Editing a minibinder against a PepSY domain-containing protein

The target was a PepSY domain-containing protein from Pseudomonadota.

Target sequence: MNKKLVPSLFIFVTLALLSACNEDDKEHKIPVSEVPSNIINIVQNALPGIALKEAEIEMEDNVTVYELEGKLINGNEYEIEITESGTIIKIELDD

Starting binder: DEEEEDEEVTEETQQKLYKEGNEAVKKKDLEKVAKINERFRSLLAKGLLNSEYEEAYVEFFKFLISQ

All structures and binding effects here were computed rather than measured, so they could be mistaken.

1. The first mutant changed the starting template's Leu49 to Ile and Glu54 to Lys. Leu49, in a loop, grazed target Asn74, while Glu54, on helix 3, lay against target Leu72 and hydrogen-bonded to Asn74, Asn76 and Tyr78. This variant was predicted to bind far less tightly than the template. No reliable pose emerged, perhaps because lysine cannot accept hydrogen bonds as a carboxylate does.

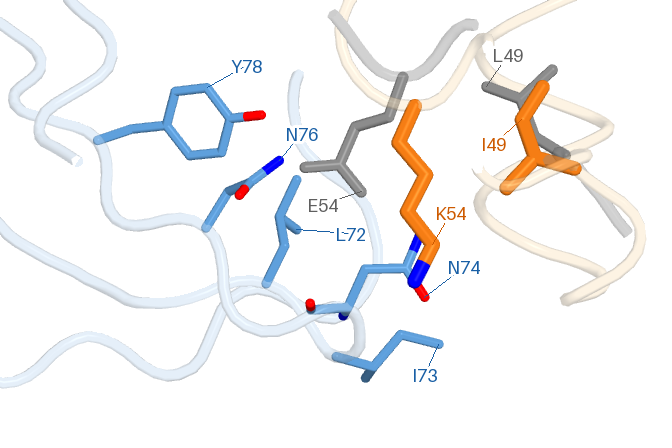
Glu54 to Lys and Leu49 to Ile on the earlier pose, with old side chains gray, new ones orange, and target residues including Asn74, Asn76 and Tyr78 blue. In every panel, a dashed line is a polar contact in that particular model; a bond that most other predictions lack is treated as absent in the text.

2. Next came Ala45 to Pro and Val58 to Ala. Ala45, on helix 2, touched target Pro48, and Val58, on helix 3, met target Tyr78 and Ile91. Predicted affinity fell. Pro45 kept its contact, but Ala58 hardly reached its neighbours. The smaller side chain probably left a gap, and proline may have strained the helix.

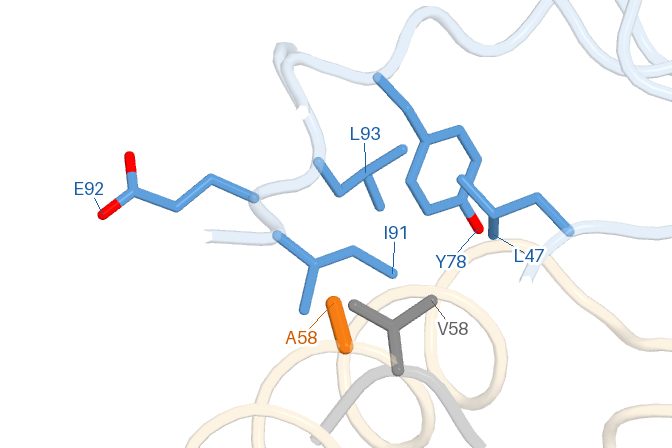
Val58 to Ala beside target Tyr78, Ile91 and Leu93.

3. Arg41 to Asp replaced a helix 2 residue resting on target Pro48, and Glu54 to His replaced the hydrogen-bonding glutamate. With these edits, the modelled binder held the target far less firmly. It could not be placed with confidence; either the charge reversal or a poorly fitting histidine ring could have been responsible.

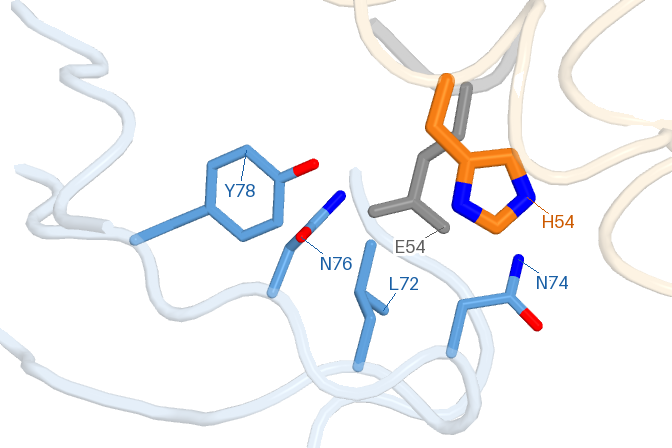
Glu54 to His on the earlier pose, near target Asn74, Asn76 and Tyr78.

4. Glu54 to Ser and Val58 to Phe altered residues that both leaned on target Tyr78. The mutant was expected to bind much more weakly than the template. Its position was uncertain. Serine was probably too short to reach the glutamate's partners, and phenylalanine may have crowded the valine's site.

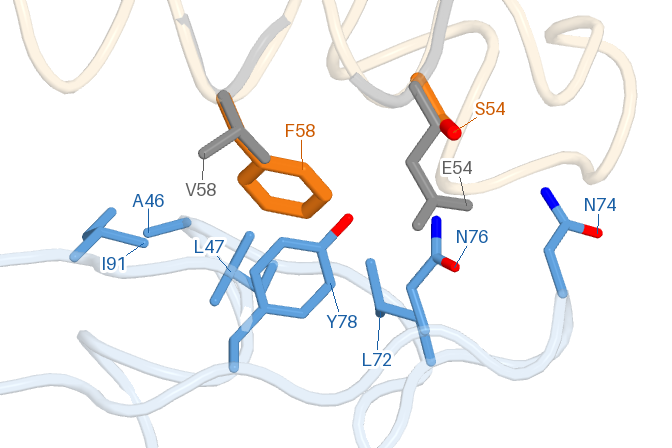
Val58 to Phe and Glu54 to Ser on the earlier pose, near target Leu72, Tyr78 and Ile91.

5. This mutant combined Ala45 to Gly, Glu54 to Asp and Phe61 to Lys. Ala45 had faced target Pro48, Glu54 the target's polar patch around Asn76, and Phe61, on helix 3, target Ala46, Ile88 and Ile91. Computed affinity dropped sharply, leaving no dependable pose. A charge on hydrophobic surface, a shortened acid and a helix-loosening glycine were all plausible causes.

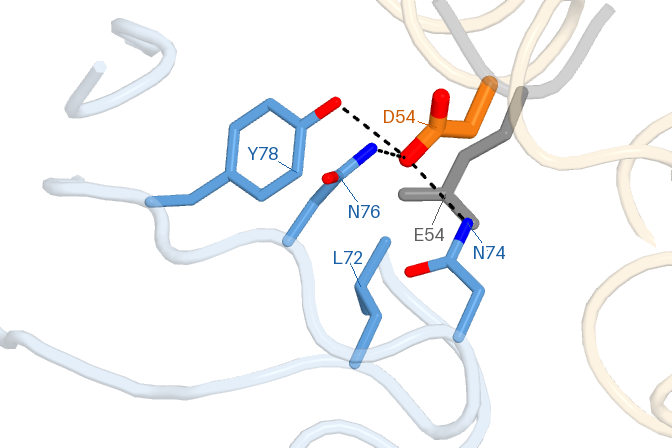
Glu54 to Asp with target Leu72, Asn74, Asn76 and Tyr78.

6. Leu44 to Met on helix 2 and Lys62 to Gln on helix 3 changed residues touching target Pro48 and Ile91, respectively. The binder was predicted to hold on about as firmly, and the template stayed. Met44 additionally reached target Leu47 and Gln62 hydrogen-bonded to the target's Ile91 backbone, but Glu54 lost its bond to target Tyr78. Gains and losses may have cancelled.

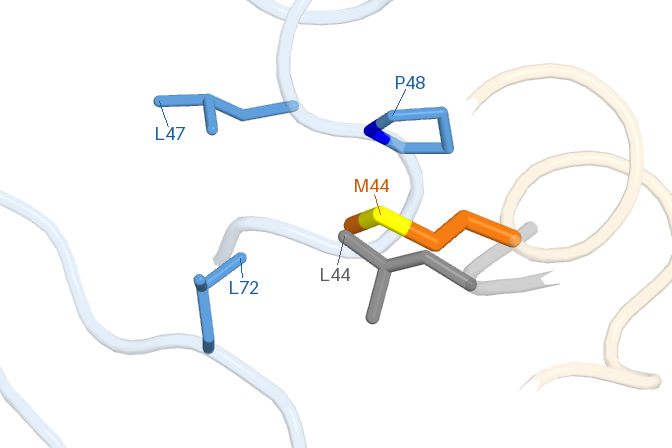
Leu44 to Met beside target Leu47, Pro48 and Leu72.

7. Here the edits were Leu49 to Tyr, Tyr57 to Ile and Phe61 to Met. Leu49 had brushed target Asn74, Tyr57 on helix 3 had hydrogen-bonded to the target's Ala46 backbone, and Phe61 had covered the adjoining hydrophobic patch. The variant was predicted to bind less tightly. Tyr49 settled against target Asn74 and Met61 traded target Ile88 for Leu47, while Ile57 made little contact. Losing the Tyr57 hydrogen bond, and that of Glu54 to target Tyr78, probably outweighed the new packing.

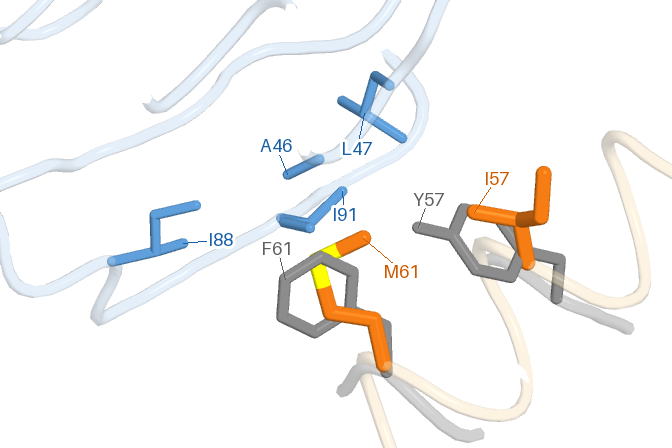
Phe61 to Met and Tyr57 to Ile near target Ala46, Leu47, Ile88 and Ile91.

8. The binder was modified by Leu44 to Arg, at target Pro48, and Glu54 to Asp, at the polar patch. Its predicted affinity fell steeply, with no trustworthy pose. Aspartate kept the charge, hinting that reach mattered, although arginine on a nonpolar contact could also have hurt.

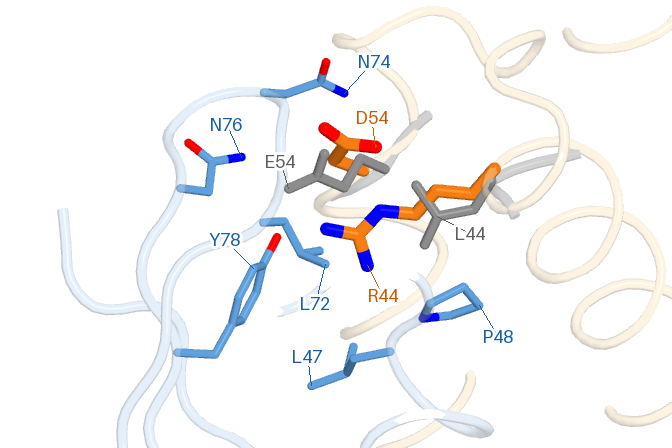
Glu54 to Asp and Leu44 to Arg on the earlier pose, near target Pro48, Asn76 and Tyr78.

9. Thr10 to Leu on helix 1 came with Glu52 to Phe and Lys62 to Gln on helix 3. Only Lys62 had steadily touched the target, at Ile91. With these edits, the modelled binder held the target far more firmly and became the template. Gln62 bonded to the target's Ile91 backbone, and binder Ser51 gained a hydrogen bond to target Asn76. Leu10 and Phe52 made no lasting contact, but since Gln62 had brought no net gain in mutant 6, they may have helped through the binder's fold.

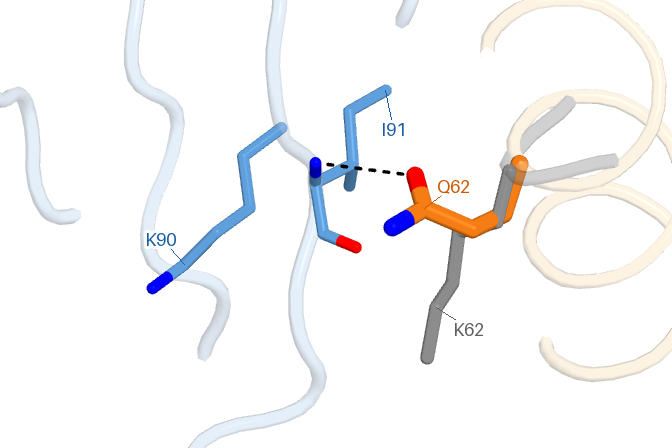
Lys62 to Gln beside target Lys90 and Ile91.

10. Asn50 to Asp, Ser51 to Asp and Glu54 to Gln clustered around the start of helix 3. Asn50 had skimmed target Asn74, and the others had hydrogen-bonded to the polar patch. The mutant was expected to bind less tightly than the new template. Asp51 and Gln54 kept only target Asn74 as a partner, Asp50 lost contact, and binder Leu49 lost a backbone hydrogen bond to that asparagine. The thinner network likely explained the decline.

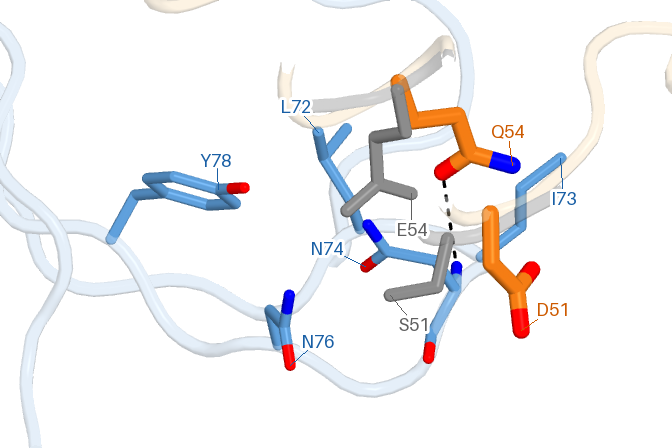
Glu54 to Gln and Ser51 to Asp near target Asn74, Asn76 and Tyr78.

11. Lys27 to Ala, off the interface on helix 1, accompanied Leu44 to Met at target Pro48 and Asn50 to Asp beside target Asn74. Computed affinity went down. Met44 added target Leu47 and Leu72, but binder Leu49 and Ser51 lost their hydrogen bonds. Both mutants carrying Asp50 shared those losses, suggesting that it unsettled the loop.

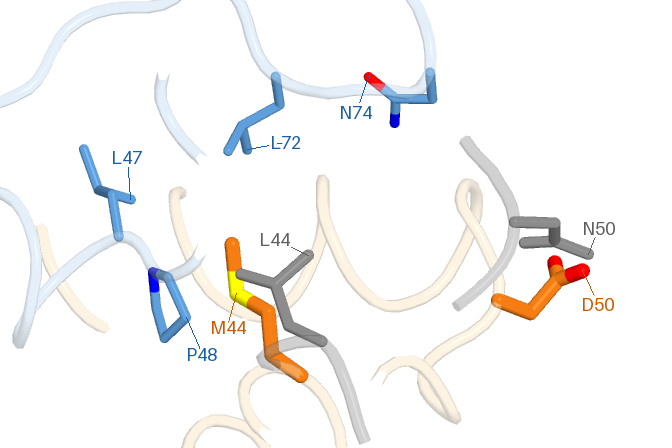
Leu44 to Met and Asn50 to Asp near target Leu47, Pro48, Leu72 and Asn74.

12. Glu54 to Phe and Gln62 to Phe replaced side chains bonded to the target's polar patch and Ile91 backbone. The binder's predicted grip loosened. Both rings found hydrophobic partners, including target Ile91, but the pose shifted and binder Ser51 lost its contacts. Extra packing apparently did not repay the missing hydrogen bonds.

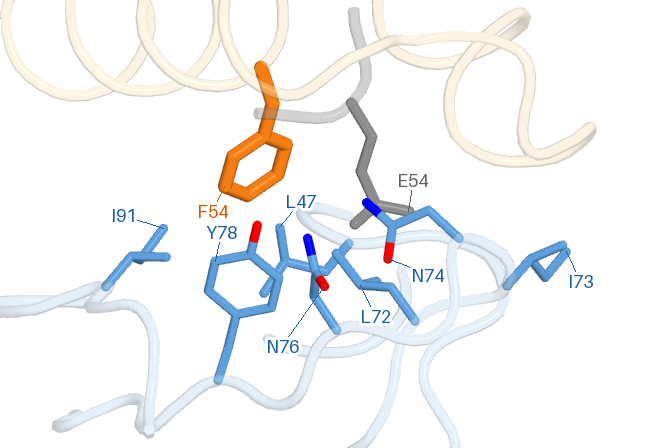
Glu54 to Phe among target Leu47, Leu72, Tyr78 and Ile91.

13. Asp1 to Asn, at the N-terminus, and Asn37 to Ala, on helix 2, involved residues without steady target contact. This variant was predicted to bind more tightly and became the template. Neither new residue engaged the target, though binder Arg41 gained a hydrogen bond to the target's Asn45 backbone and binder Ile65 met target Lys90. The effect looked indirect, possibly from alanine steadying the helix.

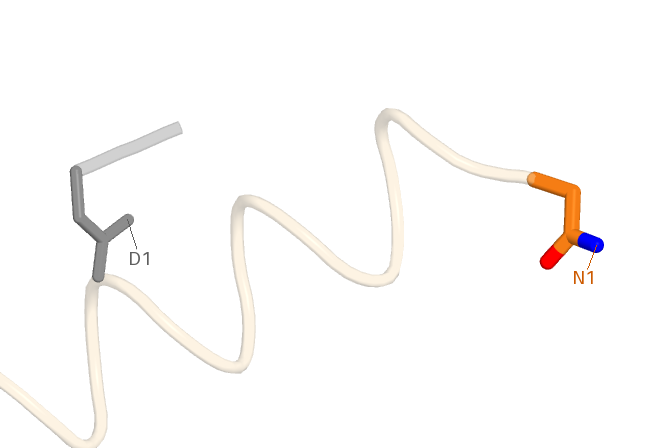
Asp1 to Asn, with the old binder laid onto the new pose and no target residue close enough to draw.

14. Leu44 to Met, at target Pro48, was paired with Val58 to Asn, at target Tyr78. Predicted affinity plunged, and no convincing pose remained. Because Met44 had been tolerated in mutant 6, the likelier cause was a polar amide in the valine's hydrophobic site.

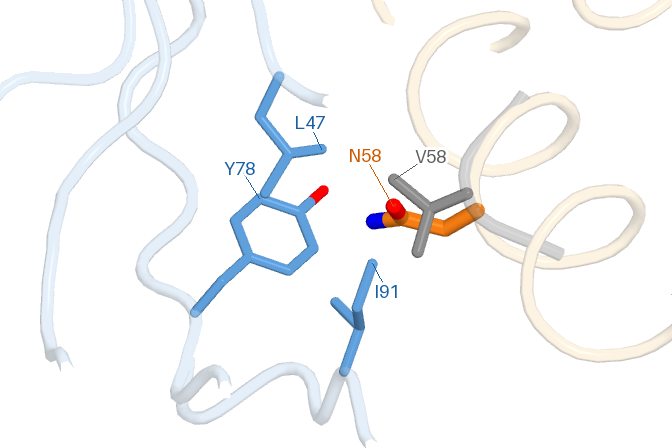
Val58 to Asn on the earlier pose, near target Leu47, Tyr78 and Ile91.

15. Arg41 to Gly and Tyr57 to Lys changed residues hydrogen-bonded to the target backbone at Asn45 and Ala46, respectively. The modelled binder held on far less firmly and had no reliable placement. Removing both side chains may have released that edge of the interface.

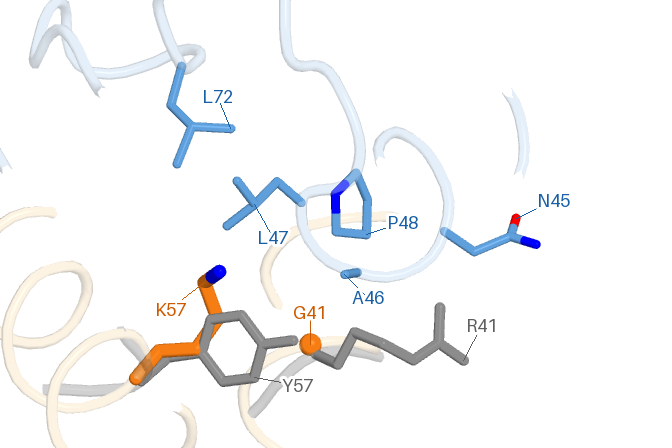
Arg41 to Gly and Tyr57 to Lys on the earlier pose, near target Asn45, Ala46 and Pro48.

16. Glu8 to Asp, off the interface on helix 1, came with Phe61 to Leu, where the ring had touched target Ala46, Ile88 and Ile91. The mutant was predicted to bind more tightly and became the template. Leu61 kept only target Ile91, which binder Ile65 now also reached, and binder Glu55 gained a hydrogen bond to target Asn76. A smaller hydrophobe may have let helix 3 seat better, though neither edit was tested alone.

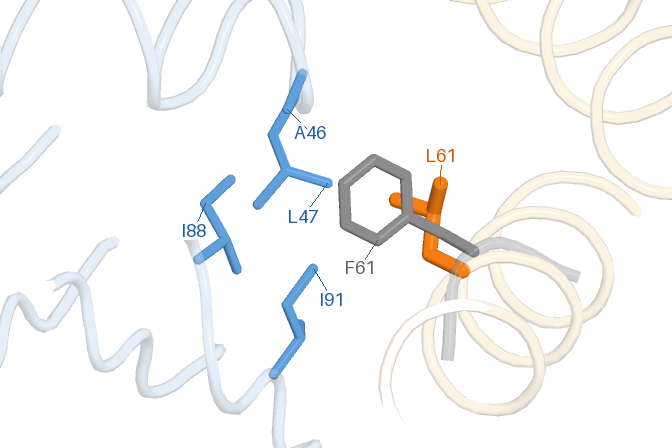
Phe61 to Leu near target Ala46, Leu47, Ile88 and Ile91.

Mutant 16 was the best design overall, predicted to bind far better than the start. It carried Asp1 to Asn, Glu8 to Asp, Thr10 to Leu, Asn37 to Ala, Glu52 to Phe, Phe61 to Leu and Lys62 to Gln.

Final binder: NEEEEDEDVLEETQQKLYKEGNEAVKKKDLEKVAKIAERFRSLLAKGLLNSFYEEAYVEFLQFLISQ

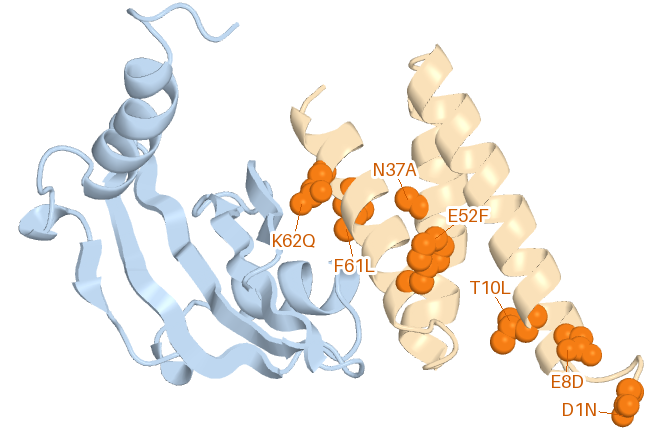
The final complex, with the target pale blue, the binder pale orange and side chains differing from the start as orange spheres.

Because edits always came in groups, preferences at single positions remained inferences. The predictions most consistently favored binder Glu54 against target Asn74, Asn76 and Tyr78, supported by the binder's Ser51, Glu55 and Leu49 backbone. They favored aliphatic side chains for packing: binder Leu44 and Ala45 on target Pro48, Val58 on target Tyr78, and Leu61 and Ile65 on target Ile91. Binder Arg41, Tyr57 and Gln62 supplied hydrogen bonds to the target backbone, and edits outside the interface appeared in every improvement. The predictions disfavored mutants that replaced Glu54, even with Asp or Gln, resized Val58, put polar or charged groups on the hydrophobic contacts, introduced Asp50, or placed glycine or proline in helix 2.